User: I have a 68-residue minibinder designed against 5-formyltetrahydrofolate cyclo-ligase from Verrucomicrobiae, and I want to learn which changes improve it. The sequences are below.

Target sequence: MIQSPLATCASWILASVEIRIFQVPNPDIHLAKKQLRRHIRNLPLGDEGAMSSRLVQNLQEWLSARPEFRRIALFAAMPREPDLGSLIALMPERRFVFPRICEGEMEFHPVANMNELRAGTWGILEPRAEAQISAPAEIDLLLCPGLAFTRAGHRLGKGKGYYDRYLVRFVNARPPCYGVTFSAFVCDSIPCEPHDAMMDRVIDETTNGSAEL

Starting binder sequence: SEEALLEKMRVLLKKINAILERAIAVYKSKKLSDEDQVKILDALGKLFDETVKEYNETMAKVDAVPSN

A model of the two together, with the target as the first chain:
């Protein structure tokens, strides 16, 4: 009876710990990330189209040997990100899901072809709001974009924490989560908070051979 | 200055951590009545929200500073 107000306090404490983790970064790490993002954005980059085609080709080959990856999370490539959209047409027997940001939260939705995507937040192509949400447990492989990665799996995102917050939602086993980038954006180190998401593997256009992917 | 803003953020972060530490300690206390626990935790909650707001406002100012 009286425990209802005290039980409410417990809920507030748990919510506040979450806010501390995801919304109150270490100031020094935050500044170091800001500086690294600026550096990465100014790096010269080769032919994005050619590098993206090599990545798609290698991924298609690797995935063909792994039928257990039935539902694959992709992303709509921003400039300087690998464009993996052609995988949809090349592998029509697979199911692909794409992210949509709604009110600060990321959800994934099925997409059968790139024509289903529409310009949304900040001009990023995204699924329609009416599309069914794919629950985290339904994803067999998550391909994750970012500004920079290390070979160890550290990831530097755009600063909004969408993937970091999404990945904590996996209650049971997390599916393989691979960072996908161009080789120019693979760094020796990235400043990271303890709760920043780690990739299981990082791949780029130089990642050849089925054994390495 | 950017360094002054960063130092303010460091101080606010320590305060945020201290508020949460104290809230957990108050919640777990066997010395306080339920009424006193709720009263103290309500006050700490308001202080947490205010401090996080100030932290985020300060962080936004840091984000606006051009890098040299």
């Amino acid at each position: 009876m009286i425990q209802s107000p005290l039980a409410t306090c417990a809920s507030w404490i748990l919510a506040s710990v979450e806010i501390r983790i995801f919304q109150v970064p270490n100031p020094d790490i935050h500044l170091a990330k800001k500086q690294l993002r600026r550096h990465i954005r100014n790096l010269p980059l080769g032919d994005e189209g050619a590098m993206s085609s090599r990545l798609v080709q290698n991924l298609q080959e690797w995935l063909s040997a792994r039928p257990e990856f039935r539902r694959i999370a992709l992303f709509a490539a921003m400039p300087r990100e690998p464009d993996l959209g052609s995988l949809i047409a090349l592998m029509p027997e697979r199911r692909f899901v794409f992210p949509r940001i709604c009110e600060g939260e990321m959800e994934f939705h099925p997409v059968a072809n790139m024509n289903e995507l529409r310009a949304g937040t900040w001009g990023i192509l995204e699924p329609r709001a009416e599309a069914q949400i794919s629950a985290p447990a339904e994803i067999d492989l998550l391909l994750c974009p970012g500004l920079a990665f290390t070979r160890a799996g550290h990831r530097l995102g755009k600063g909004k924490g969408y993937y970091d917050r999404y990945l904590v939602r996996f209650v049971n086993a997390r599916p393989p989560c691979y960072g996908v980038t161009f080789s120019a954006f693979v760094c020796d180190s990235i400043p990271c908070e303890p709760h920043d998401a780690m990739m299981d593997r990082v791949i780029d256009e130089t990642t050849n051979g089925s054994a390495e992917l | 200055s950017e360094e002054a803003l960063l130092e303010k953020m460091r101080v606010l972060l320590k305060k945020i951590n201290a508020i949460l530490e104290r809230a957990i300690a108050v919640y777990k206390s066997k010395k306080l009545s339920d009424e006193d626990q709720v009263k103290i935790l309500d006050a700490l909650g308001k202080l947490f929200d205010e401090t996080v707001k100030e932290y985020n406002e300060t962080m936004a100012k840091v984000d606006a500073v051009p890098s040299n």

How does the starting design sit on the target?

Advisor: Its two helices lie against the target's helical surface and the short V24-P25-N26 loop. On binder helix 1, L6 and M9 meet the target's P27, R10 pairs its charge with D28, L13 and L20 lie against R20, and Y27 reaches L6, A10 and I13. On helix 2, V38 covers P5, L6 and C9, F48 sits on S16 and I19, and Y55 rests on V24 and P25. Near the binder's C-terminus, M59, V62 and D63 face H30 and K34. Most of this is greasy contact, with a few polar links at the edges. None of these binders has been made or tested in a laboratory; every structure and every effect on binding discussed here is a computed prediction.

User: Start with Y55L on helix 2. Does that candidate retain, exceed or fall short of the starting design's binding?

Advisor: It falls far short of it in the predictions, so the starting design remains the current lead. Y55 lies against the target's V24 and P25 and also hydrogen-bonds to the backbone of P25. L55 has no dependable predicted placement, so its new contacts can't be read. A likely reason for the drop is that leucine is greasy but has neither the aromatic ring nor the hydroxyl of tyrosine, so it cannot replace that hydrogen bond.

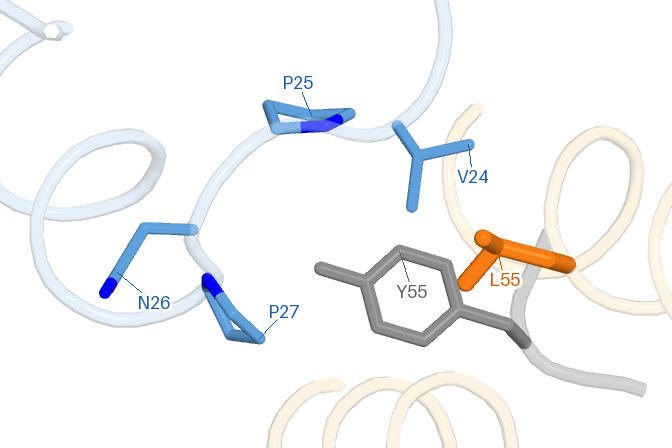
Y55L near the target's V24, P25, N26 and P27, with the old side chain gray, the new one orange and the target's residues blue. Throughout, dashed lines are the polar contacts of just the one model drawn; a bond that most other predictions lack is treated as absent in the text.

User: Say V38I goes into the current lead, also on helix 2. Gain, loss or no real change in binding?

Advisor: No real change is predicted, and V38 stays in the lead. Valine touches the target's P5, L6 and C9; isoleucine keeps P5 and L6 but loses C9. Both side chains are greasy and branched, differing by one carbon, which probably explains why the swap matters so little.

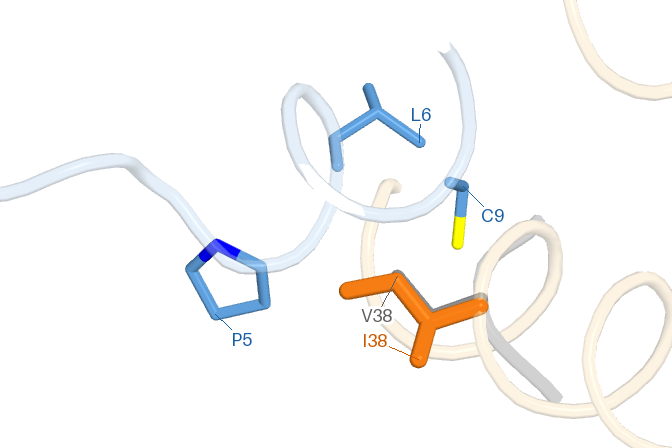
V38I beside the target's P5, L6 and C9.

User: Suppose F48L is introduced, further along the same helix. What happens to binding?

Advisor: It would probably weaken a great deal, so F48 stays. The phenylalanine lies against the target's S16 and I19. The leucine only grazes S16 and no longer reaches I19, and the binder's V38 loses its contact with the target's L6 as well. Leucine is smaller and not aromatic, so it presumably leaves this stretch of the target poorly covered.

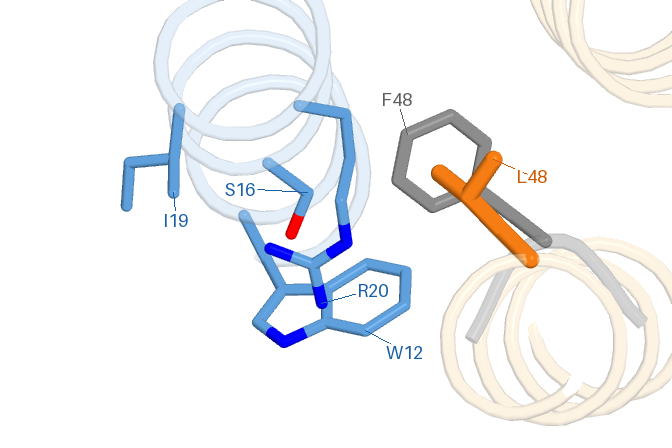
F48L near the target's W12, S16, I19 and R20.

User: Which direction does the predicted affinity move with E2L, at the start of helix 1?

Advisor: Nowhere; it roughly stays put, and the current lead keeps E2. The glutamate rests on the target's L31, while the leucine has only a marginal touch there. Other contacts disappear too: R10 with P27, the V65 backbone hydrogen bond to K34, and S67 with R38. The contacts don't explain why so many losses carry no predicted cost.

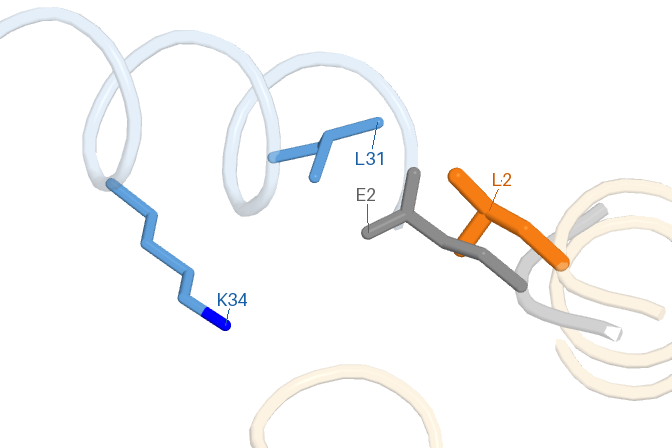
E2L near the target's L31 and K34.

User: Would L20V, in the middle of helix 1, be considered an affinity-maturing change?

Advisor: No, it is predicted to erode affinity, and L20 is kept. Leucine sits firmly on the target's S16 and R20. Valine makes only light contact with S16, V17 and R20, and the binder's L13 loses its hold on R20. Valine is the shorter side chain, so it likely fills less of the space between the two proteins.

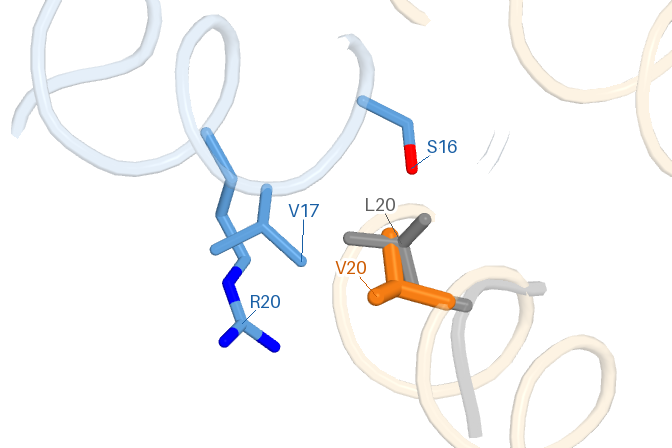
L20V near the target's S16, V17 and R20.

User: What's the binding outcome of D63N, near the end of helix 2?

Advisor: A reduction, by prediction, so D63 remains in the lead. What makes this one instructive is that the listed contact survives: aspartate and asparagine both hydrogen-bond to the target's H30. The main difference is charge. Asparagine is neutral, and the lost negative charge may matter beside a histidine, which can become positively charged.

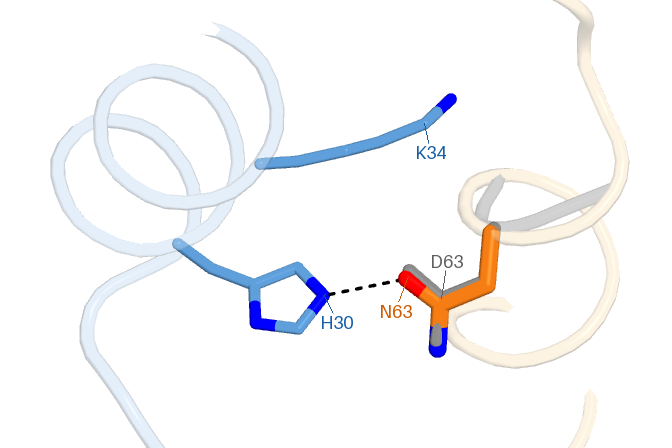
D63N near the target's H30 and K34.

User: Back on helix 1, take L13F. Does it retain, exceed or fall short of the current lead?

Advisor: It is predicted to exceed it, so F13 is carried forward into a new current lead. L13 touches only the target's R20. F13 keeps that contact and adds V24, P25, N26 and P27, which takes in the whole loop. The larger, flat aromatic ring probably offers more surface to this mix of prolines, valine and arginine.

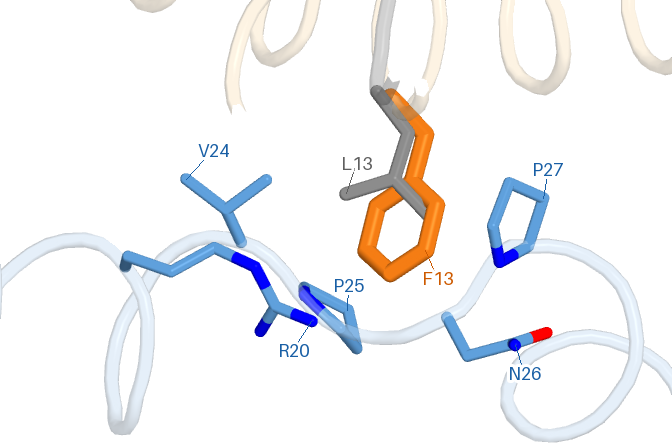
L13F against the target's R20, V24, P25, N26 and P27.

User: Say that same position now becomes serine, F13S. Gain, loss or no real change?

Advisor: Loss, and a large one in the predictions; F13 stays. Serine hydrogen-bonds to the target's R20 and still touches P27, but its contacts with V24, P25 and N26 are gone. Two contacts appear elsewhere, a salt bridge from E2 to K34 and V52 against I19, yet they don't rescue the candidate. A small polar side chain likely cannot make up for the greasy surface lost with the ring.

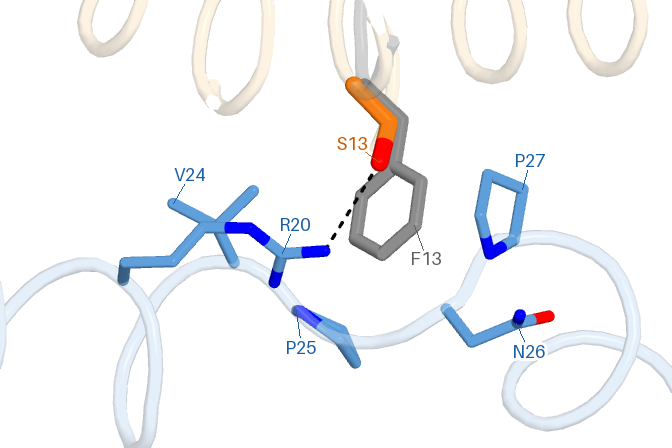
F13S near the target's R20, V24, P25, N26 and P27.

User: Suppose M59Y is introduced, one turn after Y55 on helix 2. What would happen to binding?

Advisor: It would probably weaken, so the lead keeps M59. At first sight the contacts look richer: Y59 still lies on the target's P25 and H30, and it adds a hydrogen bond to H30. But the binder's Y55 loses P27, and D63 loses its own hydrogen bond to H30. The bulkier tyrosine may be disturbing neighbors that were already doing useful work.

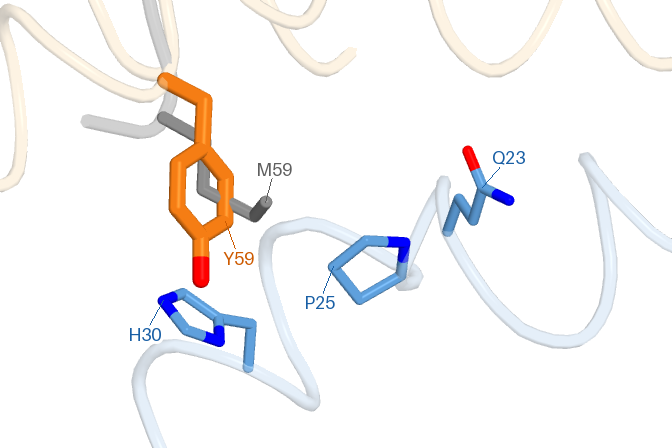
M59Y near the target's Q23, P25 and H30.

User: Which direction does predicted affinity move with V62F, close to the end of that helix?

Advisor: Upward, and F62 joins F13 in the new current lead. V62 has just one listed contact, a hydrogen bond from its backbone to the target's K34. F62 keeps that bond, and its side chain now covers H30, L31 and K34. E2 also forms a salt bridge with K34, and V52 settles on I19. The extra aromatic surface is a plausible reason for the gain, though those two added contacts may contribute.

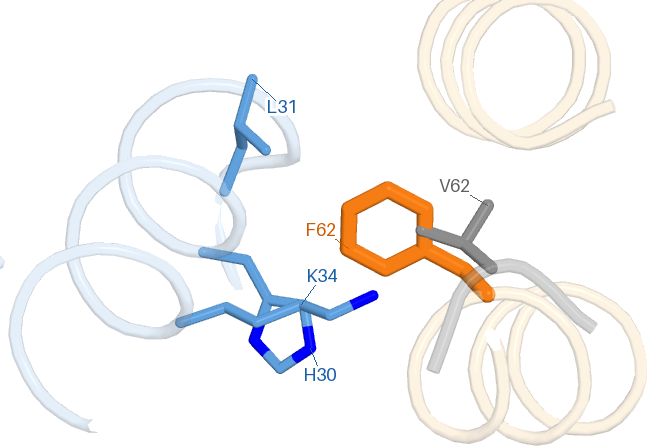
V62F against the target's H30, L31 and K34.

User: Would L44F, in the first half of helix 2, count as affinity-maturing?

Advisor: No, predicted affinity stays about flat, and L44 is kept. Leucine only brushes the target's W12, and so does phenylalanine. The larger ring finds no new partner, so it probably has little to add.

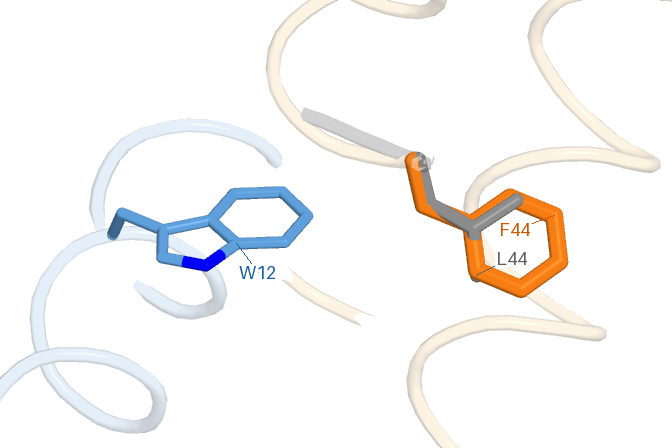
L44F near the target's W12.

User: What's the outcome of A43K, right beside it?

Advisor: No meaningful shift is predicted, and the lead keeps A43. Neither alanine nor lysine holds a lasting contact with the target. With nothing gripped before or after, the long charged side chain likely has little influence on binding.

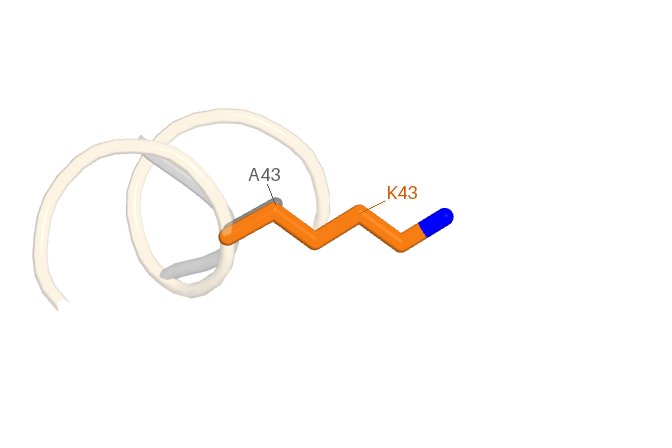
A43K, with no target residue close enough to be drawn.

User: And D42N, one residue earlier: does it retain, exceed or fall short of the current lead?

Advisor: It roughly retains the predicted binding, so D42 stays. The aspartate has no lasting contact with the target, while the asparagine gains only faint touches on C9 and W12. Removing the negative charge makes little difference here, presumably because that charge had no partner on the target.

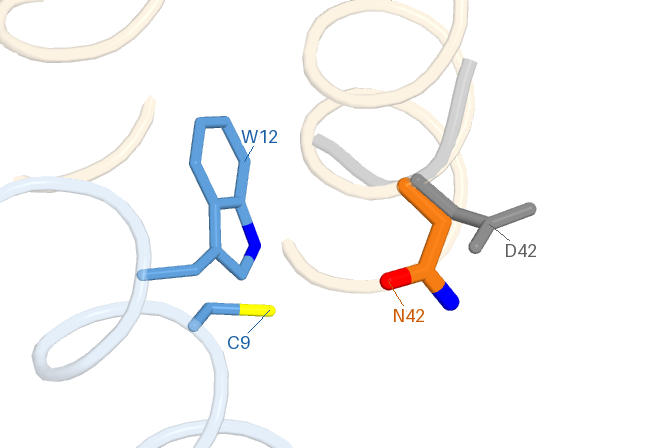
D42N near the target's C9 and W12.

User: Say Y27L is made, late in helix 1. Gain, loss or no real change?

Advisor: No real change is expected, and Y27 remains in the lead. Tyrosine covers the target's L6, A10 and I13. Leucine gives up L6 but keeps A10 and I13, and the binder's A23 picks up I13. The surface here is greasy, so another greasy side chain seems to serve about as well as the aromatic one.

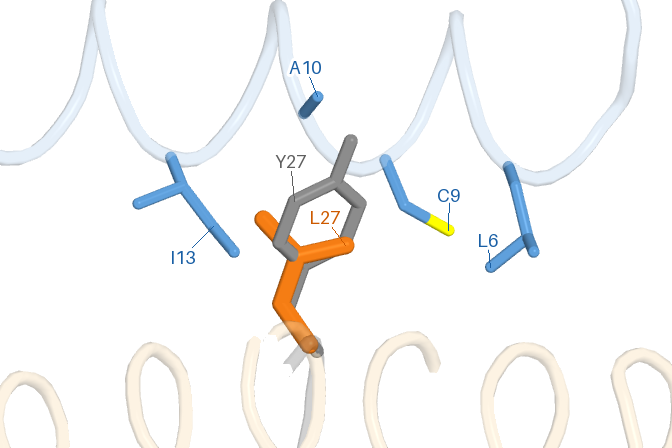
Y27L near the target's L6, C9, A10 and I13.

User: Suppose Q37K is introduced, early in helix 2. What would happen to binding?

Advisor: Probably little change at all, so the lead keeps Q37. Both glutamine and lysine rest against the target's L6. Each is long and flexible, and the added positive charge gains no listed partner, which fits the flat result.

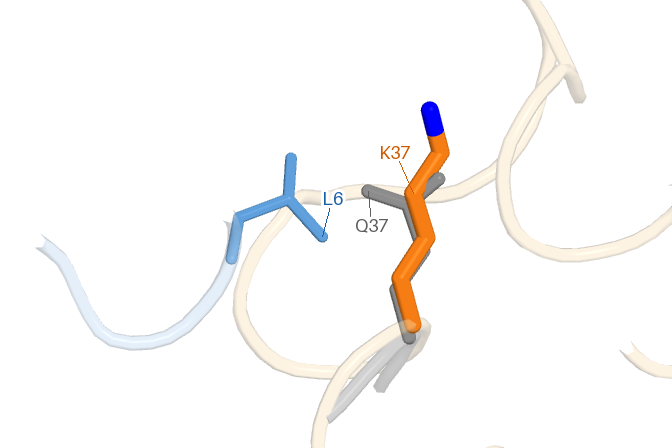
Q37K beside the target's L6.

User: Which direction does predicted affinity move with D34Q, at the start of helix 2?

Advisor: Nowhere to speak of, and D34 stays. Aspartate and glutamine both touch the target's L6. Around them, the binder's L41 gains W12 while A23 loses it, an exchange that may roughly cancel out. The negative charge has no listed partner on the target, so losing it probably costs little.

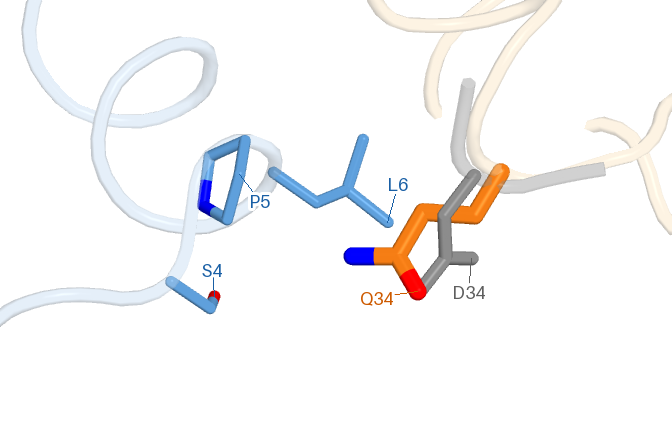
D34Q near the target's S4, P5 and L6.

User: So which design is the overall best, and how does it differ from the start?

Advisor: It is the starting design with two changes, L13F and V62F, and it is predicted to bind far better than the start. Its predicted interface is a confident one. F13 spans the target's R20 and the loop through P27, F62 covers H30, L31 and K34, and the original contacts of Y55, F48 and D63 are still in place.

Final binder sequence: SEEALLEKMRVLFKKINAILERAIAVYKSKKLSDEDQVKILDALGKLFDETVKEYNETMAKFDAVPSN

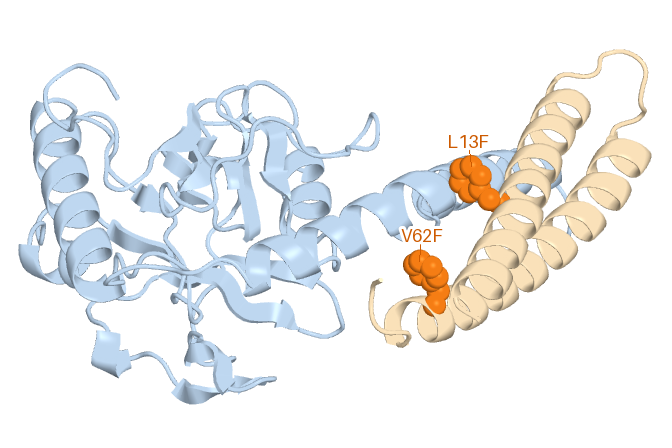
The whole final complex, with the target pale blue, the binder pale orange, and the changed side chains F13 and F62 as orange spheres.

User: What does this target want from a binder?

Advisor: The predictions favor broad aromatic side chains around the target's loop and the helix that follows it. Position 13 is the clearest case: phenylalanine ranks above leucine, and serine falls far below phenylalanine. Position 62 also favors phenylalanine over valine, with some doubt about how much the nearby new contacts help. Positions 55 and 48 should keep tyrosine and phenylalanine, since leucine costs a lot at either one.

Aromatic bulk isn't a universal answer, though. At 59, methionine is favored over tyrosine despite the latter's extra hydrogen bond, and at 44 a larger ring brings nothing. Position 20 wants the fuller leucine rather than valine, and 63 wants a negatively charged aspartate by H30, not merely something that can hydrogen-bond.

Positions 2, 27, 34, 37, 38, 42, 43 and 44 tolerate the single swaps tried, which makes them poor places to look for large gains from similar swaps, though other residues there remain open questions. Above all, avoid shrinking the side chains that cover the S16-to-P27 stretch, and don't judge a change by its contact count alone: D63N keeps its contact and is still predicted to weaken binding, while E2L loses several and holds steady.